The surface that this nanobody covers is a hydrophobic patch of valine, leucine, isoleucine and phenylalanine side chains, bordered by charged residues and accessible backbone. It belongs to the type II restriction endonuclease NgoFVII C-terminal B3-like DNA-binding domain-containing protein of Vagococcus acidifermentans. Nothing here is measured; every structure and every effect is a prediction.

Target sequence: MCSFGVDIVNNPFDLLKKVNLEKGHGFKIQDADSYEHVVLPLYSSRTKKVEIRSGLNQWNASGRSRNMDEVYIPIPSWIHQKFKGFFKYSLLEEKSAKNSPPFEVELPNKNLMTCKVAQDNGKGLMSNPNKELGKWILRDVLNLKSGTIVTKDLLDEIGIDSVILTKINNDKYKLDFAKSGTYEKFYKDYR

Starting nanobody: QVQLQESGGGLVQPGGSLRLSCAASGSISSDDLVGWYRQAPGKQREPVAISFRGGYIWYAEPVKGRFTISRDNAQNKVYLQMNSLKPEDTAVYYCWLYRPDSQPASWGQGTQVTVSS

The predicted pose of the binder on its target:
């Protein structure tokens, strides 16, 4: 086991500074150093809260019957503008084509989940079927009872308020949780 | 509310190892979130390792590959094995237990870890 395991992936922002690589996909130098990434908040970047009827609480939105496990991870619009091509999604496409094609996401437990960019203006990372992400986050990981509102205070109590999404190729990504404040630093540094 | 008591801290040279233990006054179930946080002088307390429900374990980047959290639910204990210690690991380490349907998380009183050459 090499001590420079601490240089791997869990903070790709620091790795990008160290290796000074161009934006894009990896080479053979190191597995994790070369991959493009974004950081997504588990809360609304606009309000700094987990909204009671969207995001991780999407199951609580009005308008139609929803599975109690329906969630999305917010994708702030500046990420689509700044990191064009990170997702197979463009804000300039016709509004009738709201969703991205599906792609594969490797979860921290190594399981694979089919996801897509969805919701108005591509504001959400959602699973396909749309209940699978919430089943994993809300039930399997956090052990929240169905109907429990997720709050920013809950995320802060746990100390995890962000995810890092690393692009492996056009059809595959990896997702990791990130400590509280990671999205805000990413925003400050890349906006 | 469950009481938590840490032990196993101390002074160690860079490259050394320590094993922290946390004893809980009540039962720890597989549904409970357990973890370790640390606070260095002048810094905010931060998560180090969290054992989530369902076997998922999260580690902060600076400790990944060097630290290992484990738990023994039969003895109501949580452990943190800390290998290849660095001066940057110097902090007070806190045991943490969280039950999503309960009041605020439970914290231990902390144990000092000092890594100094």
């Amino acid at each position: 086991m090499c001590s420079f395991g601490v240089d791997i992936v869990n903070n790709p922002f620091d790795l990008l500074k160290k290796v000074n690589l161009e934006k894009g996909h990896g080479f053979k130098i190191q597995d994790a150093d070369s991959y493009e990434h974004v950081v997504l908040p588990l809360y609304s970047s606009r309000t700094k809260k987990v909204e009671i009827r969207s995001g991780l609480n999407q199951w609580n939105a009005s308008g139609r019957s929803r599975n109690m496990d329906e969630v999305y991870i917010p994708i702030p619009s500046w990420i689509h503008q700044k990191f064009k091509g990170f997702f197979k999604y463009s804000l300039l496409e016709e509004k009738s084509a709201k969703n991205s094609p599906p792609f594969e996401v490797e979860l921290p437990n190594k399981n694979l989940m089919t996801c897509k960019v969805a919701q108005d203006n591509g504001k959400g990372l959602m699973s396909n079927p749309n209940k699978e992400l919430g089943k994993w986050i809300l039930r399997d990981v956090l052990n929240l009872k169905s109907g429990t509102i997720v709050t920013k205070d809950l995320l802060d109590e746990i100390g995890i308020d962000s995810v890092i999404l690393t692009k492996i190729n056009n059809d595959k990504y990896k997702l990791d949780f990130a400590k509280s404040g990671t999205y805000e630093k990413f925003y400050k540094d890349y906006r | 509310q469950v009481q938590l008591q840490e032990s196993g801290g101390g002074l160690v040279q860079p490259g050394g190892s320590l094993r922290l233990s946390c004893a809980a006054s009540g039962s720890i179930s597989s549904d409970d979130l357990v973890g370790w946080y640390r606070q260095a002088p002048g810094k905010q307390r931060e998560p180090v390792a969290i054992s989530f429900r369902g076997g998922y374990i999260w580690y902060a980047e600076p400790v990944k590959g060097r630290f290992t959290i484990s738990r023994d639910n039969a003895q109501n204990k949580v452990y943190l094995q800390m290998n290849s210690l660095k001066p940057e690991d110097t902090a007070v380490y806190y045991c943490w237990l969280y039950r999503p349907d309960s009041q605020p998380a439970s914290w231990g009183q902390g144990t000092q870890v000092t890594v100094s050459s």

Numbering is sequential along each chain, without an antibody scheme. Residues named here belong to the binder up to position 105, and to the target from 108 upward. Each round alters the current lead, the best design so far, and is compared with it. Changes carry forward only when a variant takes the lead.

Round 1 makes the change S102T in CDR3, where the serine has no lasting contact with the target. Predicted binding is essentially unchanged. Threonine finds no partner either, which probably explains why its extra methyl group matters little.

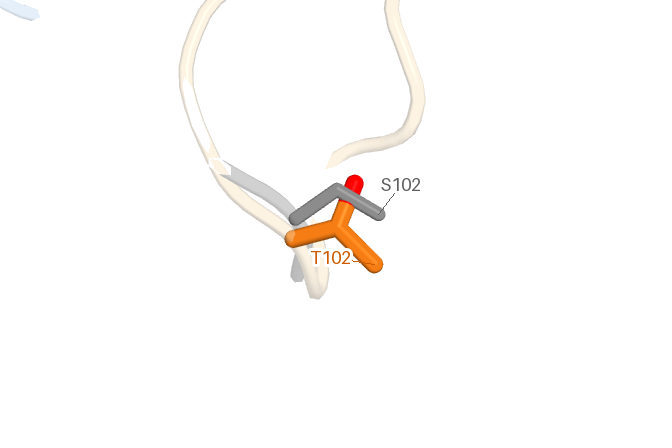
S102T, with the old side chain gray and the new one orange; target residues, blue in close-ups, are too distant to appear here. Each close-up shows one of several predicted models, with close polar atoms joined by dashes; some don't hold up in repeat predictions, and the text doesn't count them.

Round 2 tries A105N. This CDR3 alanine rests against target E157 and hydrogen-bonds to it through its backbone. The change is predicted to diminish binding. Asparagine still bonds to E157, but binder L33, P47 and F52 lose packing contacts, suggesting that the larger residue disturbs the fit elsewhere.

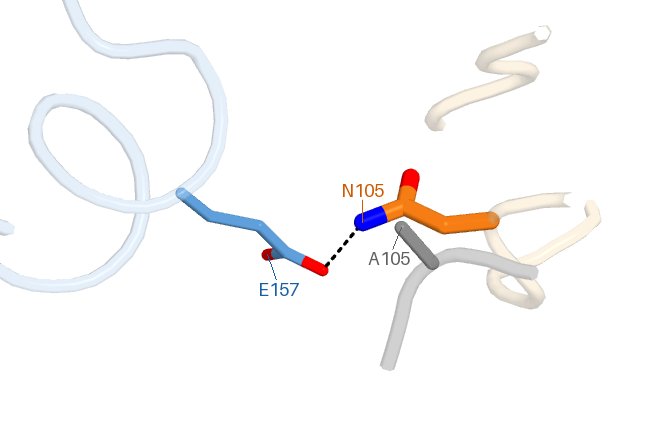
A105N beside target E157.

In round 3, Y56I replaces a CDR2 tyrosine that lies against target P108 and F177. The variant is predicted to bind far worse. No reliable pose emerges, though a branched side chain plausibly cannot cover proline and phenylalanine as a flat ring does.

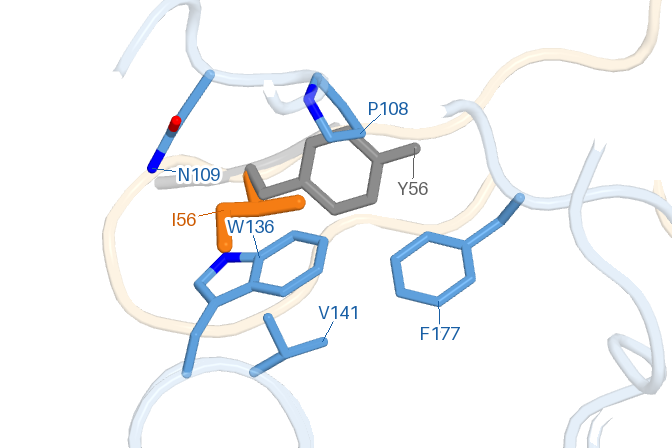
Y56I, superimposed on the earlier pose, near target P108, V141 and F177.

Round 4 introduces G54R at a CDR2 glycine that only grazes target D140. This is predicted to boost binding, and the variant becomes the current lead. Arginine lies along D140 and forms a salt bridge with it, so the gain likely comes from pairing with an acid at the patch's edge.

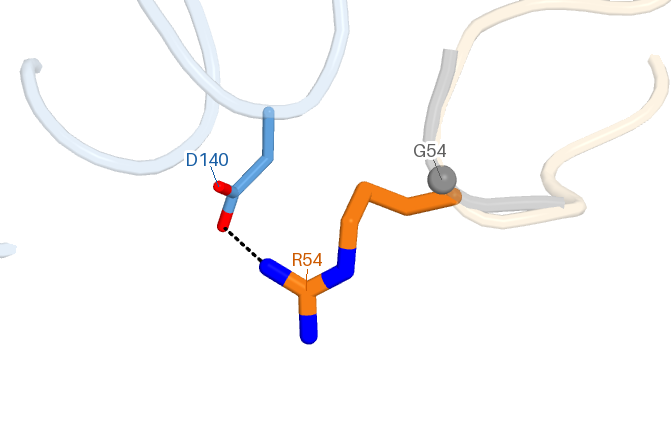
G54R beside target D140.

Round 5 tests L33V, shortening a CDR1 leucine that touches target I158. The change is computed to be strongly unfavorable. Valine merely brushes V141 and may be too short to reach the patch. That is only a partial explanation, since round 1 loses the I158 contact without penalty.

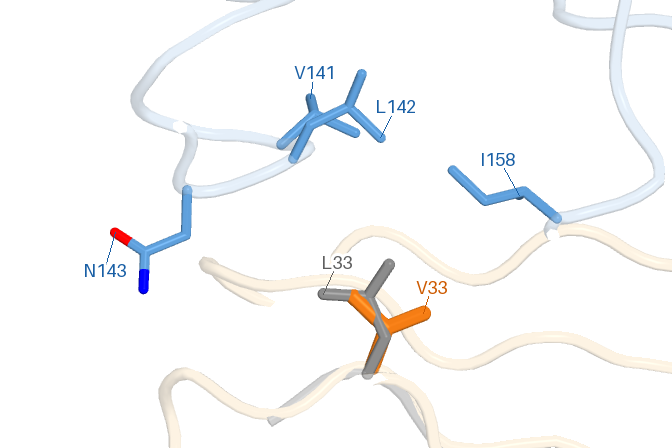
L33V among target V141, L142 and I158.

Round 6 applies A105S to the alanine resting on target E157. The variant is predicted to bind more tightly and takes the lead. Serine hydrogen-bonds to E157 through both backbone and side chain, apparently offering the carboxylate a donor without the bulk of asparagine.

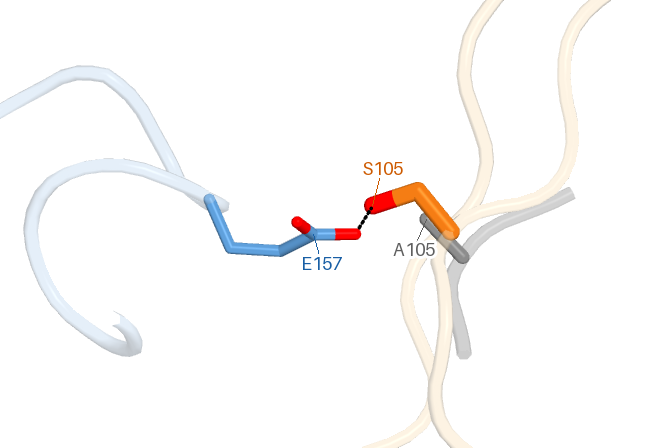
A105S next to target E157.

Round 7 combines R53G, P104R and S105A. In CDR2, R53 bonds to the target's R139 backbone and N143 while leaning on D140 and N143; P104 skims E157, and S105 bonds to it. Together the changes are predicted to diminish binding sharply. Glycine keeps only glancing contacts, R104 has no steady partner, and alanine touches E157 without bonding. The lost hydrogen bonds may contribute, but only the reversal at 105 has separate evidence against it.

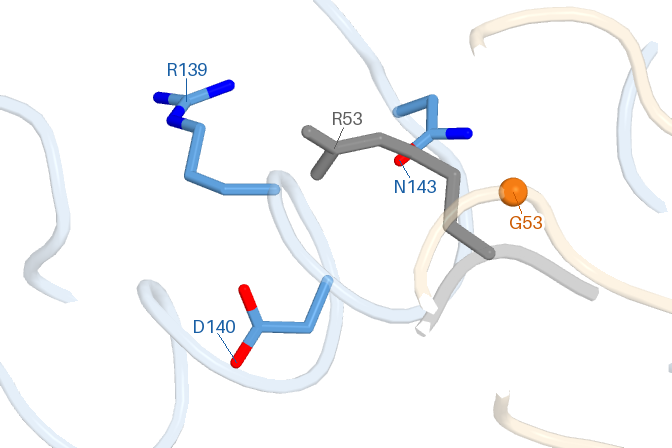
R53G with target R139, D140 and N143.

In round 8, F52I replaces a CDR2 ring seated on target V141 and I158. The variant is predicted to bind much more weakly and cannot be placed with confidence. Since isoleucine is also hydrophobic, the ring's shape and reach probably matter.

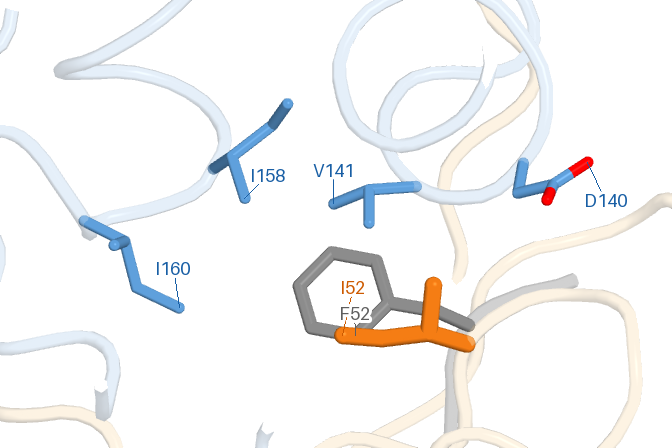
F52I near target V141, I158 and I160.

Round 9 brings together D31I, R53S and Y98F. The backbone of D31 in CDR1 bonds to target N143, R53 engages R139, D140 and N143, and Y98 in CDR3 covers E157 and I158. The combination is computed to be favorable, and all three changes carry forward. I31 rests on N143, F98 adds contact with L154, and S53 forms a backbone-to-backbone hydrogen bond with V141. Binder R54 gives up its salt bridge and takes over the bonds to R139 and N143. Added packing and a less crowded CDR2 may both help.

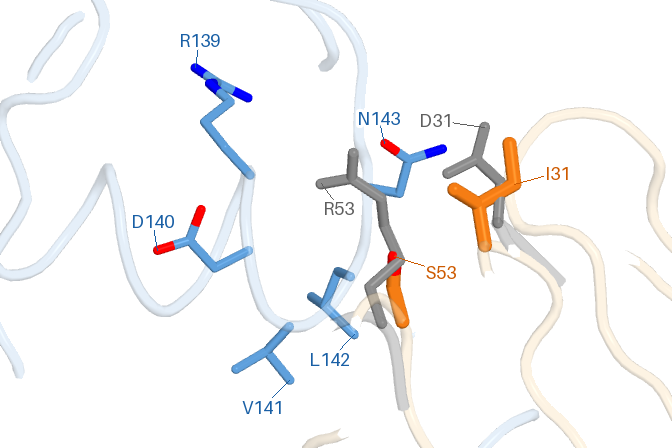
R53S and D31I along target residues R139 to N143.

Round 10 tries W58F. This CDR2 tryptophan spans target I160, F177 and K179 and hydrogen-bonds to the F177 backbone. The variant is predicted to bind worse. Phenylalanine still touches I160 and F177 but loses K179 and the hydrogen bond, and binder Y56 and K64 release target D176. Both the indole's breadth and its NH donor seem useful.

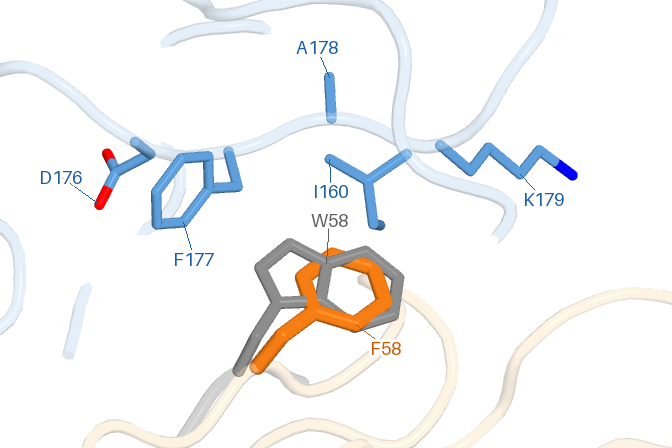
W58F facing target I160, F177 and K179.

Round 11 makes Y56G, F98Q and D101A. Y56 contacts target P108, V141, D176 and F177, F98 covers L154, E157 and I158, and D101 hardly reaches K145. The set is computed to be highly unfavorable. The pose shifts, with Q98 bonding to E157, A101 meeting L142 and L154, and G56 making only faint contact. Removing two aromatic rings likely outweighs the new interactions.

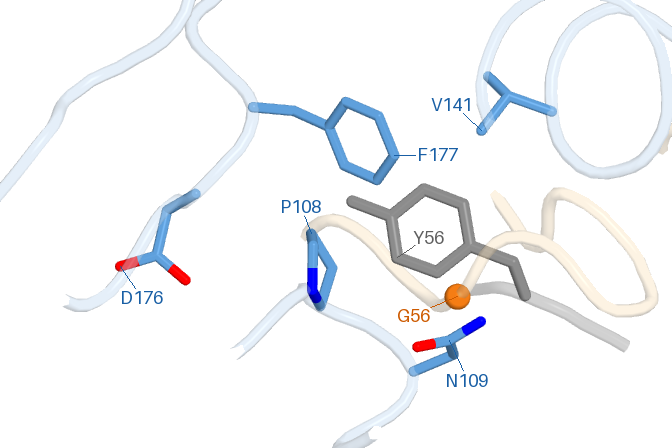
Y56G near target P108, V141, D176 and F177.

Round 12 tests S53R, restoring arginine where serine pairs with the backbone of target V141. The reversal is predicted to diminish binding. R53 reclaims R139 and N143 from R54, which returns to its D140 salt bridge, and the V141 bond disappears. This suggests that, beside R54, a small residue at 53 supplies part of round 9's gain.

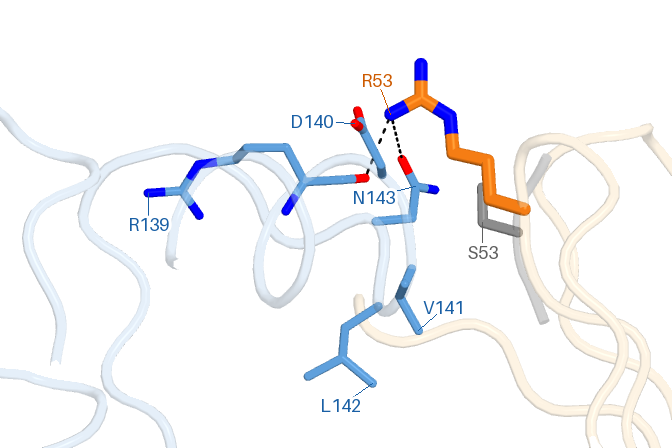
S53R with target R139, D140, V141 and N143.

Round 13 joins F52I, S53F and P100M. F52 sits on target V141, L142 and I158, S53 bonds to the V141 backbone, and P100 in CDR3 touches L144. The variant is predicted to bind far more weakly, and its placement is uncertain. F52I could suffice to explain this, given round 8; the other effects cannot be separated.

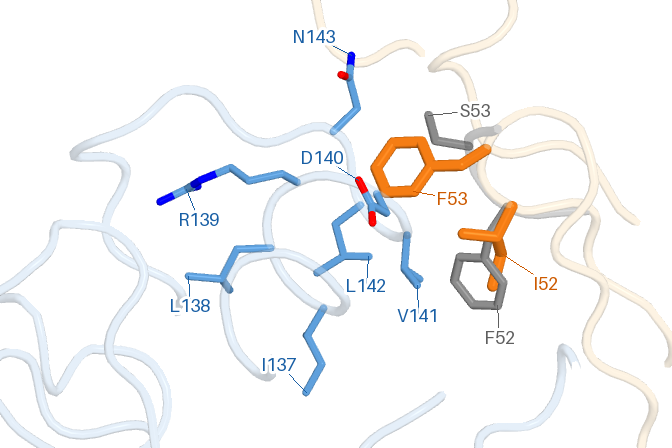
S53F and F52I, overlaid on the earlier pose, along target residues I137 to N143.

In round 14, S53A removes the hydroxyl from the serine paired with target V141. Computed binding stays about the same, and the current lead keeps serine. Alanine makes the same backbone bond, implying that the hydroxyl is dispensable.

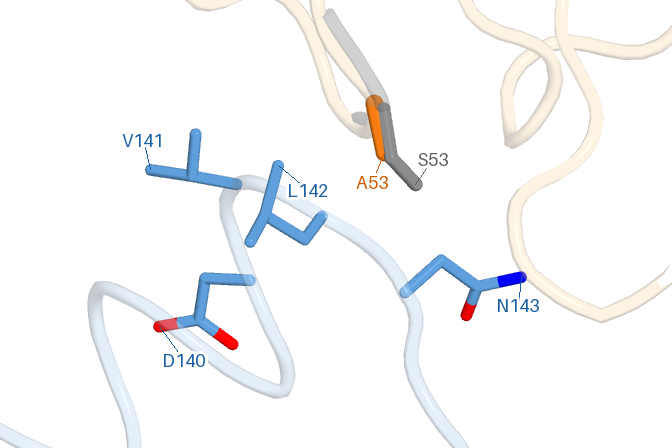
S53A beside target D140, V141, L142 and N143.

Round 15 combines R54F, D101G and P104A. R54 bonds to the target's R139 backbone and N143, while D101 and P104 only skim K145 and E157, respectively. The changes are predicted to diminish binding greatly. Without a dependable pose the cause is unclear, though phenylalanine cannot supply arginine's hydrogen bonds or charge.

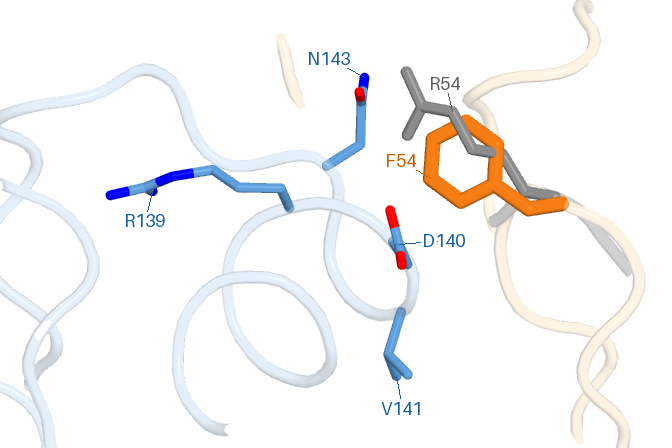
R54F, placed on the earlier pose, near target R139, D140 and N143.

Round 16 introduces L33Q, P104F and S105T. L33 touches target I158, P104 grazes E157, and S105 bonds to and rests on E157. This variant is predicted to bind much worse. Q33 bonds to the L142 backbone, F104 finds no stable contact, and T105 still engages E157, while binder S53 loses its V141 bond. A polar amide in the hydrophobic patch is a plausible cause, though it is not tested alone.

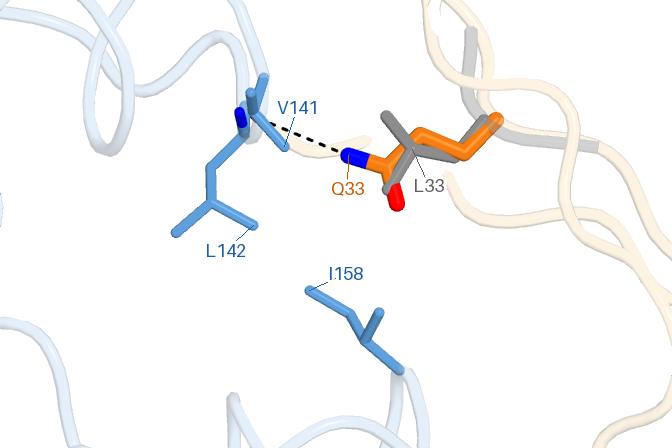
L33Q among target V141, L142 and I158.

Round 17 makes S53G, P104K and S105G. S53 pairs with target V141, P104 lightly touches E157, and S105 hydrogen-bonds to that glutamate. The set is predicted to boost binding and enters the current lead. In a shifted pose, G53 keeps the V141 bond, K104 has no steady partner, and G105 only brushes E157. Binder I31 gains a backbone bond to N143, and framework Y37 and P47 settle against I158 and G159, while R54 and Y56 lose hydrogen bonds. The glycines may permit better overall seating, but no single change can be credited.

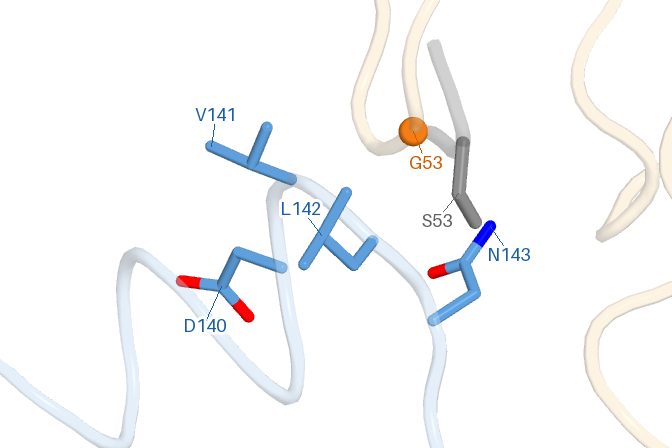
S53G with target D140, V141, L142 and N143.

This variant is the best overall, carrying D31I, R53G, G54R, Y98F, P104K and A105G. It is predicted to bind far better than the starting nanobody, with a confidently modelled interface.

Final sequence: QVQLQESGGGLVQPGGSLRLSCAASGSISSIDLVGWYRQAPGKQREPVAISFGRGYIWYAEPVKGRFTISRDNAQNKVYLQMNSLKPEDTAVYYCWLFRPDSQKGSWGQGTQVTVSS

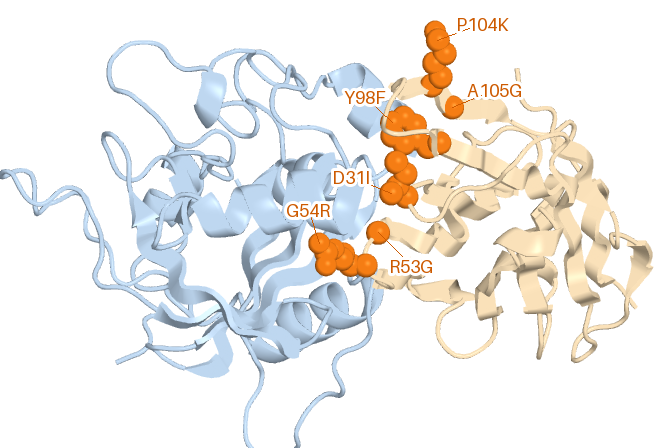
The final complex, with the target pale blue, the binder pale orange and side chains that differ from the start as orange spheres.

Against this target, the predictions favor an aromatic CDR2: F52 on target V141, L142 and I158, Y56 on P108, V141 and F177, and W58 across I160, F177 and K179, with its hydrogen bond to the F177 backbone. Leucine at 33 and a ring at 98 extend the hydrophobic cover. Binder Y37, E46, P47, I50 and W96 also contact the target, although no round varies them.

At the polar edge, the predictions favor arginine at 54 near target D140, next to a small residue at 53 whose backbone pairs with V141. Position 105 also does best when small, and its bond to E157 appears optional. The changes they discourage are shrinking or removing the CDR2 rings, shortening L33, placing asparagine at 105 and restoring arginine at 53 beside R54. Less certainly, they also argue against glutamine at 33 or 98 and phenylalanine at 54.